# Fitting a nanobody to an acidic face of a secreted protein

The starting design is a nanobody that lies across the strands and neighbouring loops of its target, a secreted protein (possibly a single domain of it).

Target sequence: MSIHTRPWRLPLAALLLGLSGAALAHNPICECEEVQAGEIRCKGGFSDGSGAPGVTLDVIGYDEQILVPGKLGADSTLTFKRPDGEFYVLFDAGPGHVVEIDHADIAAP

Starting nanobody: QLQLVESGGGLVQAGGSMRLSCAASRNVDFISMGWHRQAPGKQRELVAKIFGDKIRYADSVKGRFTISRDNTKNTVYLQMNSLKVEDTAVYYCAARLGVTSGIYWGQGTQVTVSS

Computed backbone of the complex, before any changes:
């Protein structure tokens, strides 16, 4: 009884090509909401579901002065008092991983 | 290191138009870019900013000024229409890379609006 063996040159290459097509997106995400009058909570993370503990989150005025310096906590959140006037929130996880949220996009209930 | 070079300023009559350009030394597709201005004896103020598809204008220029970006040229533009004497200032291009990486300023270009 003869067993015919064929070279299995293609299955491993096909598997490797399939794996390379499953790269996960790693885009920064930051969402802010007013949790009570005059108090904003922001939560940061990435599109792959990872959190952003310790990542810089600063509140910056339209004159580009830092109004409230901060870092996300272990729960990837930071709560701060809403500044008077015009500002934006800057989530900064490094080059290419920055999110800006304008104060006008932070809805009050 | 990022360098910003403004151009397009000069003298223009009230009611006229002018376009400023800000050429960046590298890709700025995902960088917050903006224009600020400083009139003599006044503090520098925001005019317009663009980050991705989000745009903000100072109230004093809404409807008259338009910020845009050409990512193939690493250039941000400020189209200024219906110019007023009070628009006279040095206009600065700014790029915010992040908190730690900081904000970068161009050297400025003078815009003078005559009545």
């Amino acid at each position: 009884m003869s067993i015919h063996t064929r070279p299995w040159r293609l299955p491993l290459a096909a598997l490797l090509l399939g794996l390379s097509g499953a790269a996960l997106a790693h885009n920064p995400i930051c969402e802010c909401e007013e949790v009570q009058a005059g108090e904003i909570r922001c939560k940061g993370g990435f599109s792959d579901g990872s959190g952003a503990p310790g990542v810089t989150l600063d509140v910056i005025g339209y004159d580009e002065q830092i109004l409230v310096p901060g870092k996300l906590g272990a729960d990837s959140t930071l709560t701060f008092k809403r500044p008077d006037g015009e500002f934006y929130v800057l989530f900064d996880a490094g080059p290419g991983h920055v999110v800006e949220i304008d104060h006008a996009d932070i809805a009050a209930p | 290191q990022l360098q910003l070079v403004e151009s397009g300023g000069g003298l223009v009559q009230a009611g006229g138009s002018m376009r400023l350009s800000c050429a960046a030394s590298r890709n700025v597709d995902f960088i917050s870019m903006g224009w600020h201005r400083q009139a003599p004896g006044k503090q520098r103020e925001l005019v317009a900013k663009i980050f991705g598809d989000k745009i903000r204008y100072a109230d004093s220029v809404k409807g008259r000024f338009t910020i845009s970006r050409d990512n193939t040229k690493n250039t941000v533009y400020l189209q200024m229409n219906s110019l007023k004497v009070e628009d006279t200032a040095v206009y600065y291009c700014a790029a915010r890379l992040g908190v730690t990486s900081g904000i970068y300023w161009g050297q400025g270009t003078q815009v003078t609006v005559s009545s």

Numbering runs sequentially along each chain and follows no antibody scheme. The binder's CDR2 sets K49, K54 and R56 against the target's acidic E100, D102 and D105, while CDR3 covers target L90 and reaches E64 and D92. In the binder's framework, L46 rests on target Y62 and W105 on target E64.

None of these binders has been made or tested; all structures and outcomes are computed. Each design applies replacements to the best binder so far, called the incumbent, and is compared with it.

## G98→S/I103→V

Binder G98 grazes target L90, D92 and V98, and binder I103 rests on target E64. What happens when the first grows and the second shrinks?

Predicted affinity decreases, and no reliable pose emerges. Serine may crowd the loop or restrict a bend that glycine allows, though either replacement could be responsible.

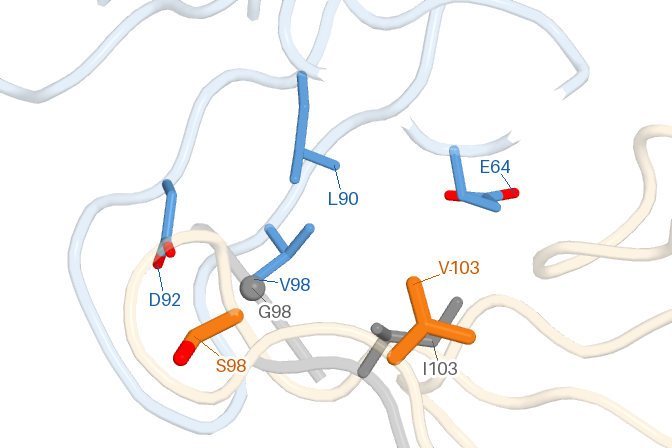
G98→S/I103→V near target E64, L90, D92 and V98, with old side chains gray, new ones orange and target residues blue. Each close-up shows one of several predicted models, with close polar atoms joined by dashes; the text goes by what most predictions agree on, which may be fewer bonds.

## S32→Y/K54→R

Binder S32 hydrogen-bonds to target E100, and binder K54 forms a salt bridge with target D105. How do larger side chains fare here?

The design scores far below the incumbent, and its placement is uncertain. Arginine preserves the charge, so tyrosine's bulk is a plausible cause, but arginine's shape could also matter.

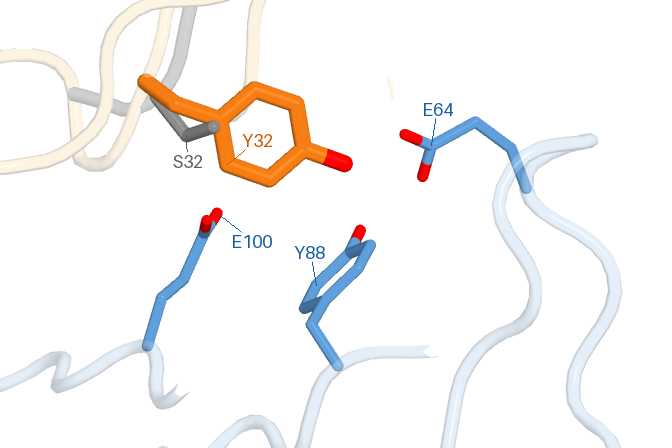
S32→Y laid onto the incumbent's pose, near target E64, Y88 and E100.

## R56→F/V99→H

Binder R56 pairs with target D102 and D105. Binder V99 nestles against target T56, D58 and L90, its backbone bonding to D92. What do rings at both positions do?

By the model, binding becomes much less likely, with no dependable pose. Phenylalanine cannot form salt bridges, and histidine may be too wide for valine's niche.

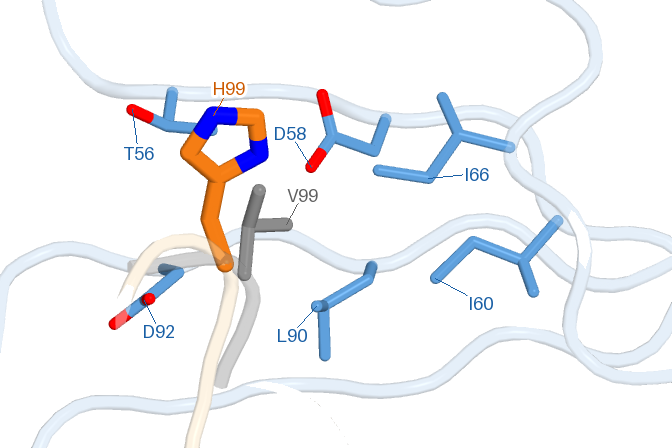
V99→H among target T56, D58, I60, I66, L90 and D92.

## R56→Q/V99→N

What if neutral amides replace binder R56, beside target D102 and D105, and binder V99, beside target T56, D58 and L90?

Predicted affinity falls sharply, and the new contacts cannot be assigned. Glutamine lacks arginine's attraction to acids, while asparagine lacks the branching near the backbone that probably helps valine fit.

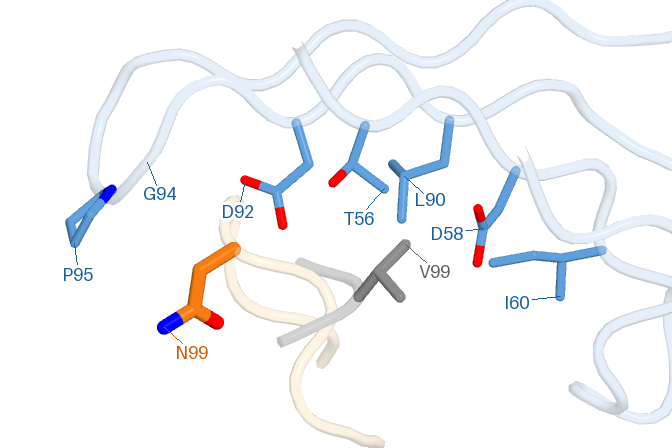
V99→N overlaid on the incumbent's pose, with target T56, D58, L90 and D92.

## R96→K/V99→F

Binder R96 holds both the side chain and backbone of target E64 and, like binder V99, lies against target L90. How do lysine and phenylalanine compare?

The modelled interface deteriorates greatly, leaving no convincing arrangement. Lysine keeps the charge but may miss arginine's hydrogen-bond geometry, and phenylalanine may overfill position 99.

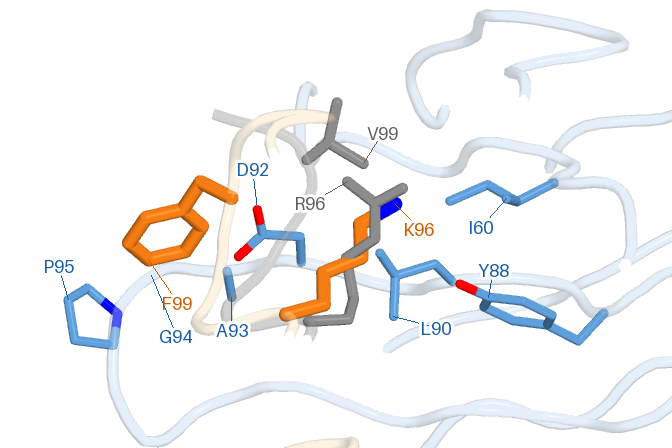
R96→K/V99→F on the incumbent's pose, near target I60, Y88, L90 and D92.

## F51→S/I103→H

Binder F51 lies along target V98, V99 and E100, while binder I103 meets target E64. What follows when both become polar?

This design is far less likely to bind, by the model, which cannot place it reliably. Both replacements give up hydrophobic surface, which may weaken the packing on either side of the site.

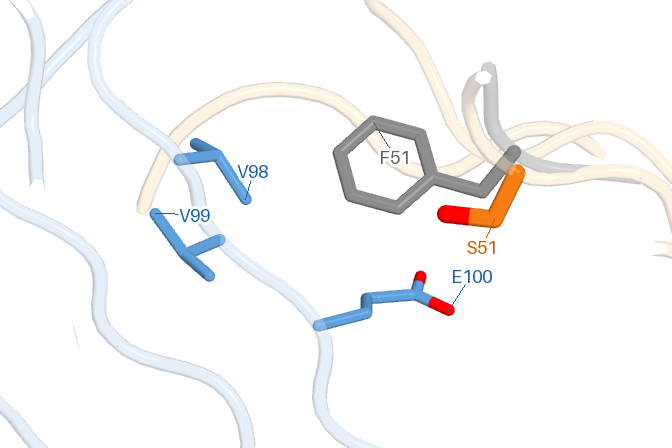
F51→S laid onto the incumbent's pose, beside target V98, V99 and E100.

## S32→L/I103→V

Binder S32 offers a hydrogen bond to target E100, and binder I103 leans on target E64. What comes of using leucine and valine?

Predicted affinity increases, and this design becomes the incumbent, carrying both replacements forward. Binder L32 packs against target Y88 and E100, while V103 keeps the contact with target E64. Binder K49 additionally reaches target Y62 and D102, and binder K54 bonds to the backbone of target E100. Leucine's packing plausibly outweighs the lost hydrogen bond, although its effect is not isolated.

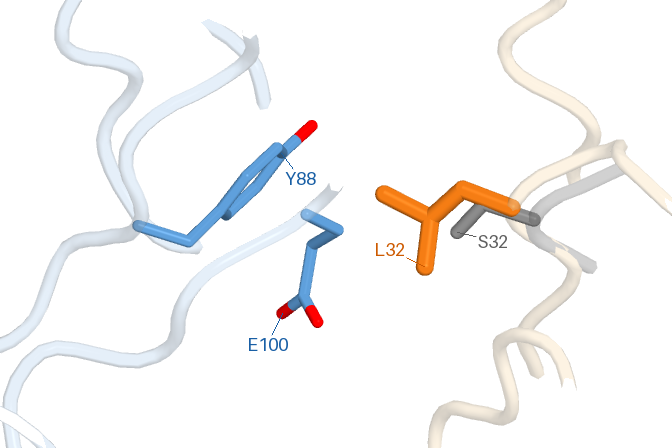
S32→L beside target Y88 and E100.

## K49→N/R96→L

Binder K49 now touches target Y62 and bridges E100 and D102. Binder R96 contacts target I60, E64, Y88 and L90. What is the effect of neutralizing both?

The result ranks far below the incumbent and has no trustworthy pose. Losing salt bridges in both CDR2 and CDR3 is probably costly on such an acidic surface.

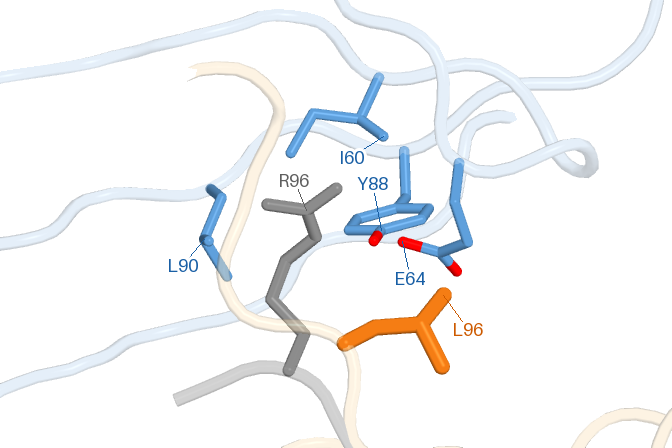
R96→L overlaid on the incumbent's pose, among target I60, E64, Y88 and L90.

## K49→Y/K54→R

Binder K49 sits by target Y62, E100 and D102, and binder K54 now pairs with target E100. How does the interface respond to tyrosine and arginine?

It deteriorates markedly in the model, and the binder's position is unresolved. Tyrosine cannot supply lysine's charge, and arginine may fit differently against the target's backbone.

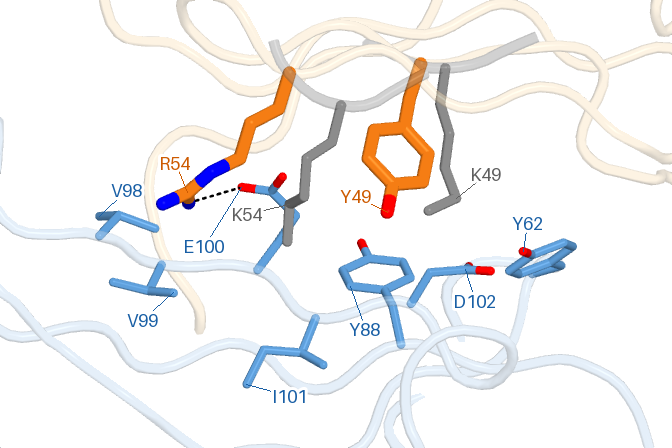
K49→Y/K54→R near target Y62, Y88, E100 and D102.

## G98→N/V99→D

Binder G98 skims target L90 and D92, while binder V99 fits against target T56, D58 and L90. What do an amide and an acid bring?

They bring a large decrease in predicted affinity, with no clear docking. Aspartate is probably repelled by target D58 and D92, and asparagine may strain the loop at the former glycine.

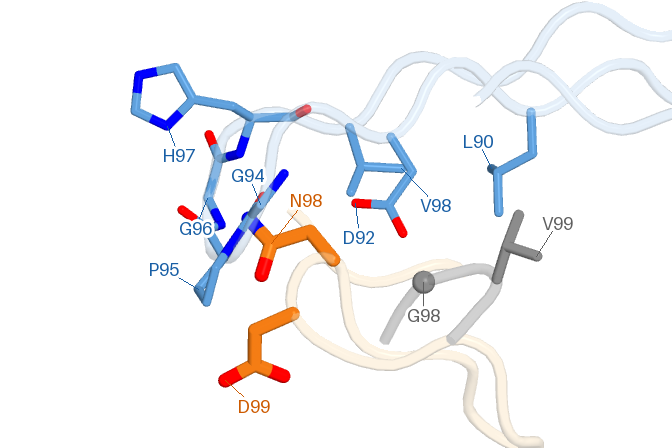
G98→N/V99→D on the incumbent's pose, near target L90, D92, G96 and V98.

## F51→R/V103→R

Binder F51 covers target V98 through E100, and binder V103 touches target E64. With acids near both, how do arginines perform?

The model finds binding much less likely and settles on no firm pose. Complementary charge alone seems insufficient, perhaps because these positions need hydrophobic packing and cannot house a long, charged side chain.

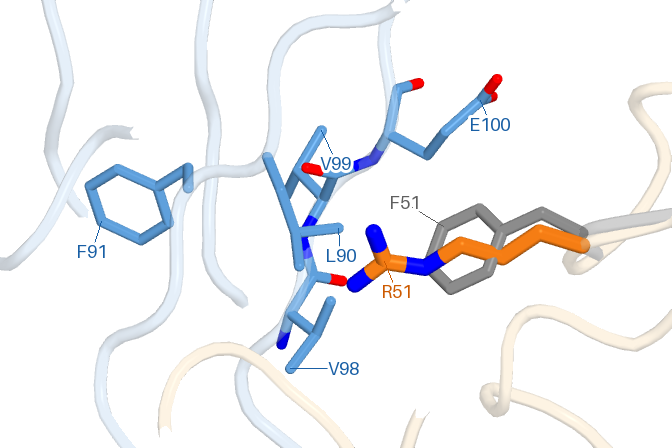
F51→R laid onto the incumbent's pose, near target L90, V98, V99 and E100.

## K54→H/R56→L

Binder K54 and R56 form salt bridges with target E100 and D102, respectively. What happens with histidine and leucine in their place?

Predicted affinity drops steeply, and the contacts become uncertain. Leucine is uncharged and histidine mostly so at neutral pH, so CDR2 probably loses much of its attraction to these acids.

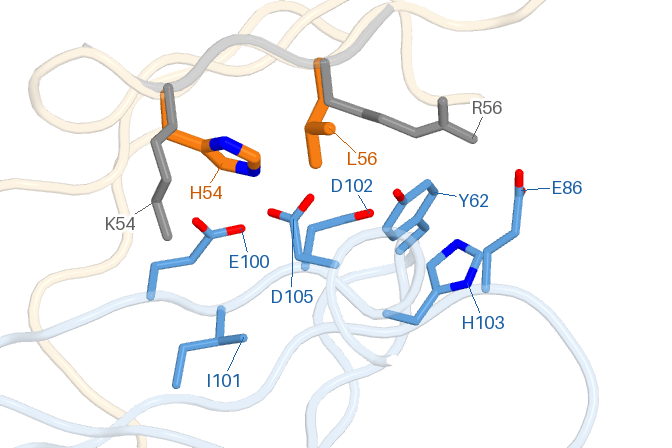
K54→H/R56→L overlaid on the incumbent's pose, near target Y62, E100, D102 and D105.

## L32→S/F51→S

Binder L32 rests on target Y88 and E100, and binder F51 on target V98 through E100. Where does a pair of serines leave the design?

It scores below the incumbent, and the pose shifts. Binder S32 has no steady partner, while S51 hydrogen-bonds to target E100. Binder K49 trades target Y62 and D102 for E64 and Y88, binder K54 loses its salt bridge, and binder I31 meets target V98. The larger side chains probably help hold the binder in register.

This sequence differs from the F51→S/I103→H design only at position 103, so its milder setback suggests that valine suits that spot better than histidine.

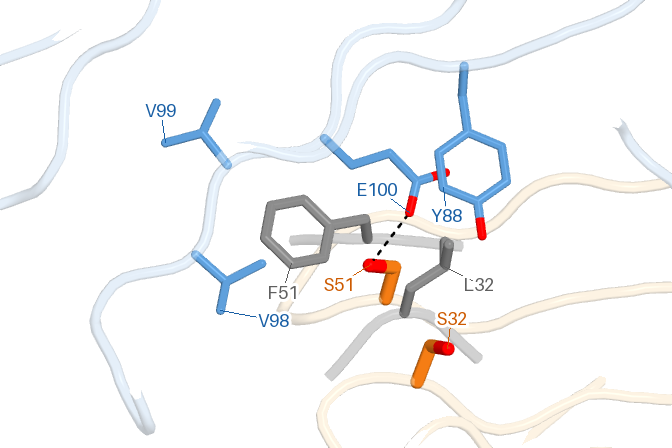
L32→S/F51→S beside target Y88, V98, V99 and E100.

## L32→R/F51→M

Binder L32 and F51 both border target E100, and touch target Y88 and V98, respectively. What about arginine and methionine here?

The modelled interface deteriorates severely, with no credible pose. Arginine may be too long for leucine's space, and flexible methionine may pack less firmly than the ring.

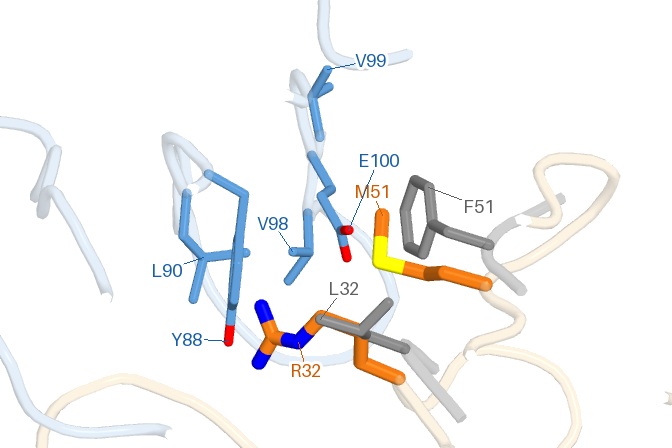
L32→R/F51→M near target Y88, L90, V98, V99 and E100.

## I55→T/L97→D

Binder I55 has no consistent target contact, and binder L97 only brushes target V98. What does making them polar do?

The design is far less likely to bind, by the model, and cannot be placed with confidence. The old contacts do not explain this. Altered loop shapes or an added negative charge near an acidic target are possibilities.

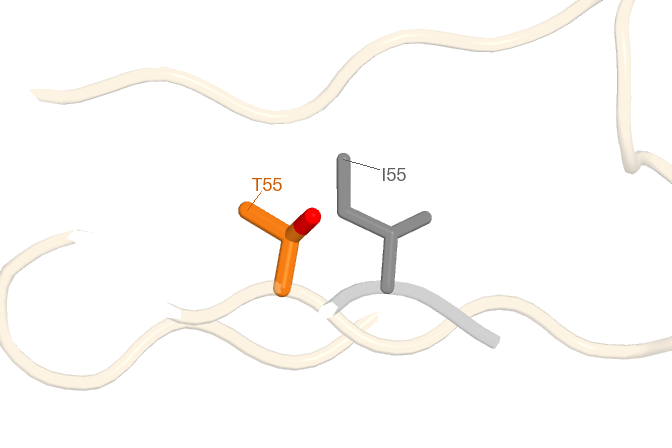
I55→T, with no target residue close enough to be drawn.

## F30→M/R96→L

Binder F30 lightly touches target G96 and V98. Binder R96 bonds to target E64 and Y88 and lies over I60 and L90. How do methionine and leucine serve?

Predicted affinity decreases greatly, and the pose is indeterminate. Every design that replaces R96 has fared badly, suggesting that its polar contacts matter, although each carries another replacement too.

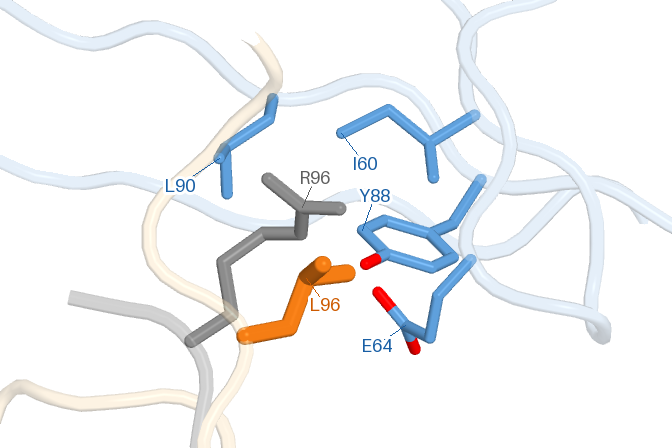
R96→L on the incumbent's pose, with target I60, E64, Y88 and L90.

## F51→L/V99→T

Binder F51 spans target V98 through E100. Binder V99 sits against target T56, D58 and L90, with a backbone bond to D92. What results from leucine and threonine?

The modelled interface improves greatly, making this the incumbent. Binder L51 keeps contact with target V98. Binder T99 retains valine's contacts and adds a hydrogen bond to target D92, while framework H36 gains one to the backbone of target Y62. Threonine plausibly helps by offering a hydroxyl within valine's shape, but the gain belongs to the pair of replacements.

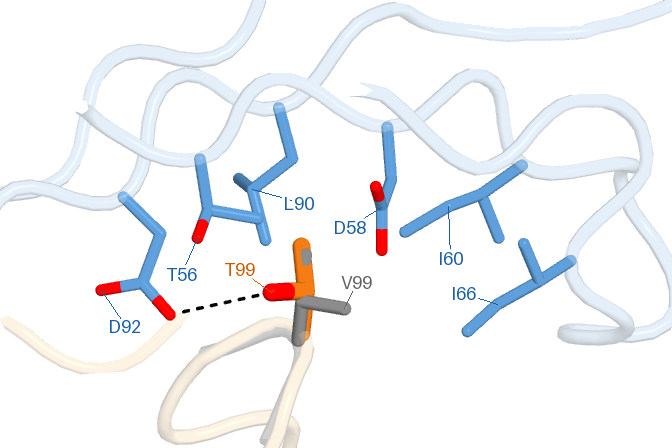
V99→T among target T56, D58, I60, I66, L90 and D92.

## The final design and what this target wants

The best design overall carries S32→L/F51→L/V99→T/I103→V. It scores far above the start, and its predicted interface is moderately confident.

Final nanobody: QLQLVESGGGLVQAGGSMRLSCAASRNVDFILMGWHRQAPGKQRELVAKILGDKIRYADSVKGRFTISRDNTKNTVYLQMNSLKVEDTAVYYCAARLGTTSGVYWGQGTQVTVSS

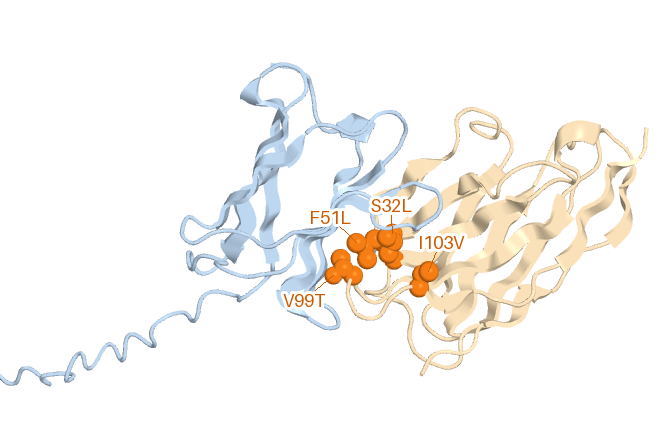
The final complex, with the target pale blue, the binder pale orange and side chains that differ from the start as orange spheres.

The predictions favor positive side chains at particular binder positions: K49, K54 and R56 facing target E100, D102 and D105, and R96 reaching target E64 and Y88. Framework H36, L46 and W105 support them around target Y62 and E64.

Between these charges, the model prefers modestly sized hydrophobic residues: leucine at binder position 32 against target Y88, leucine at 51 against target V98, and valine or the original isoleucine at 103. At binder position 99 it favors a small side chain branched near the backbone, with threonine also able to bond to target D92.

Because replacements come in pairs, these preferences are largely inferences. The predictions argue against removing the positive charges, putting tyrosine or arginine at 32, making 51 or 103 polar or charged, replacing binder G98, placing a ring or amide at 99, or adding acids to CDR3.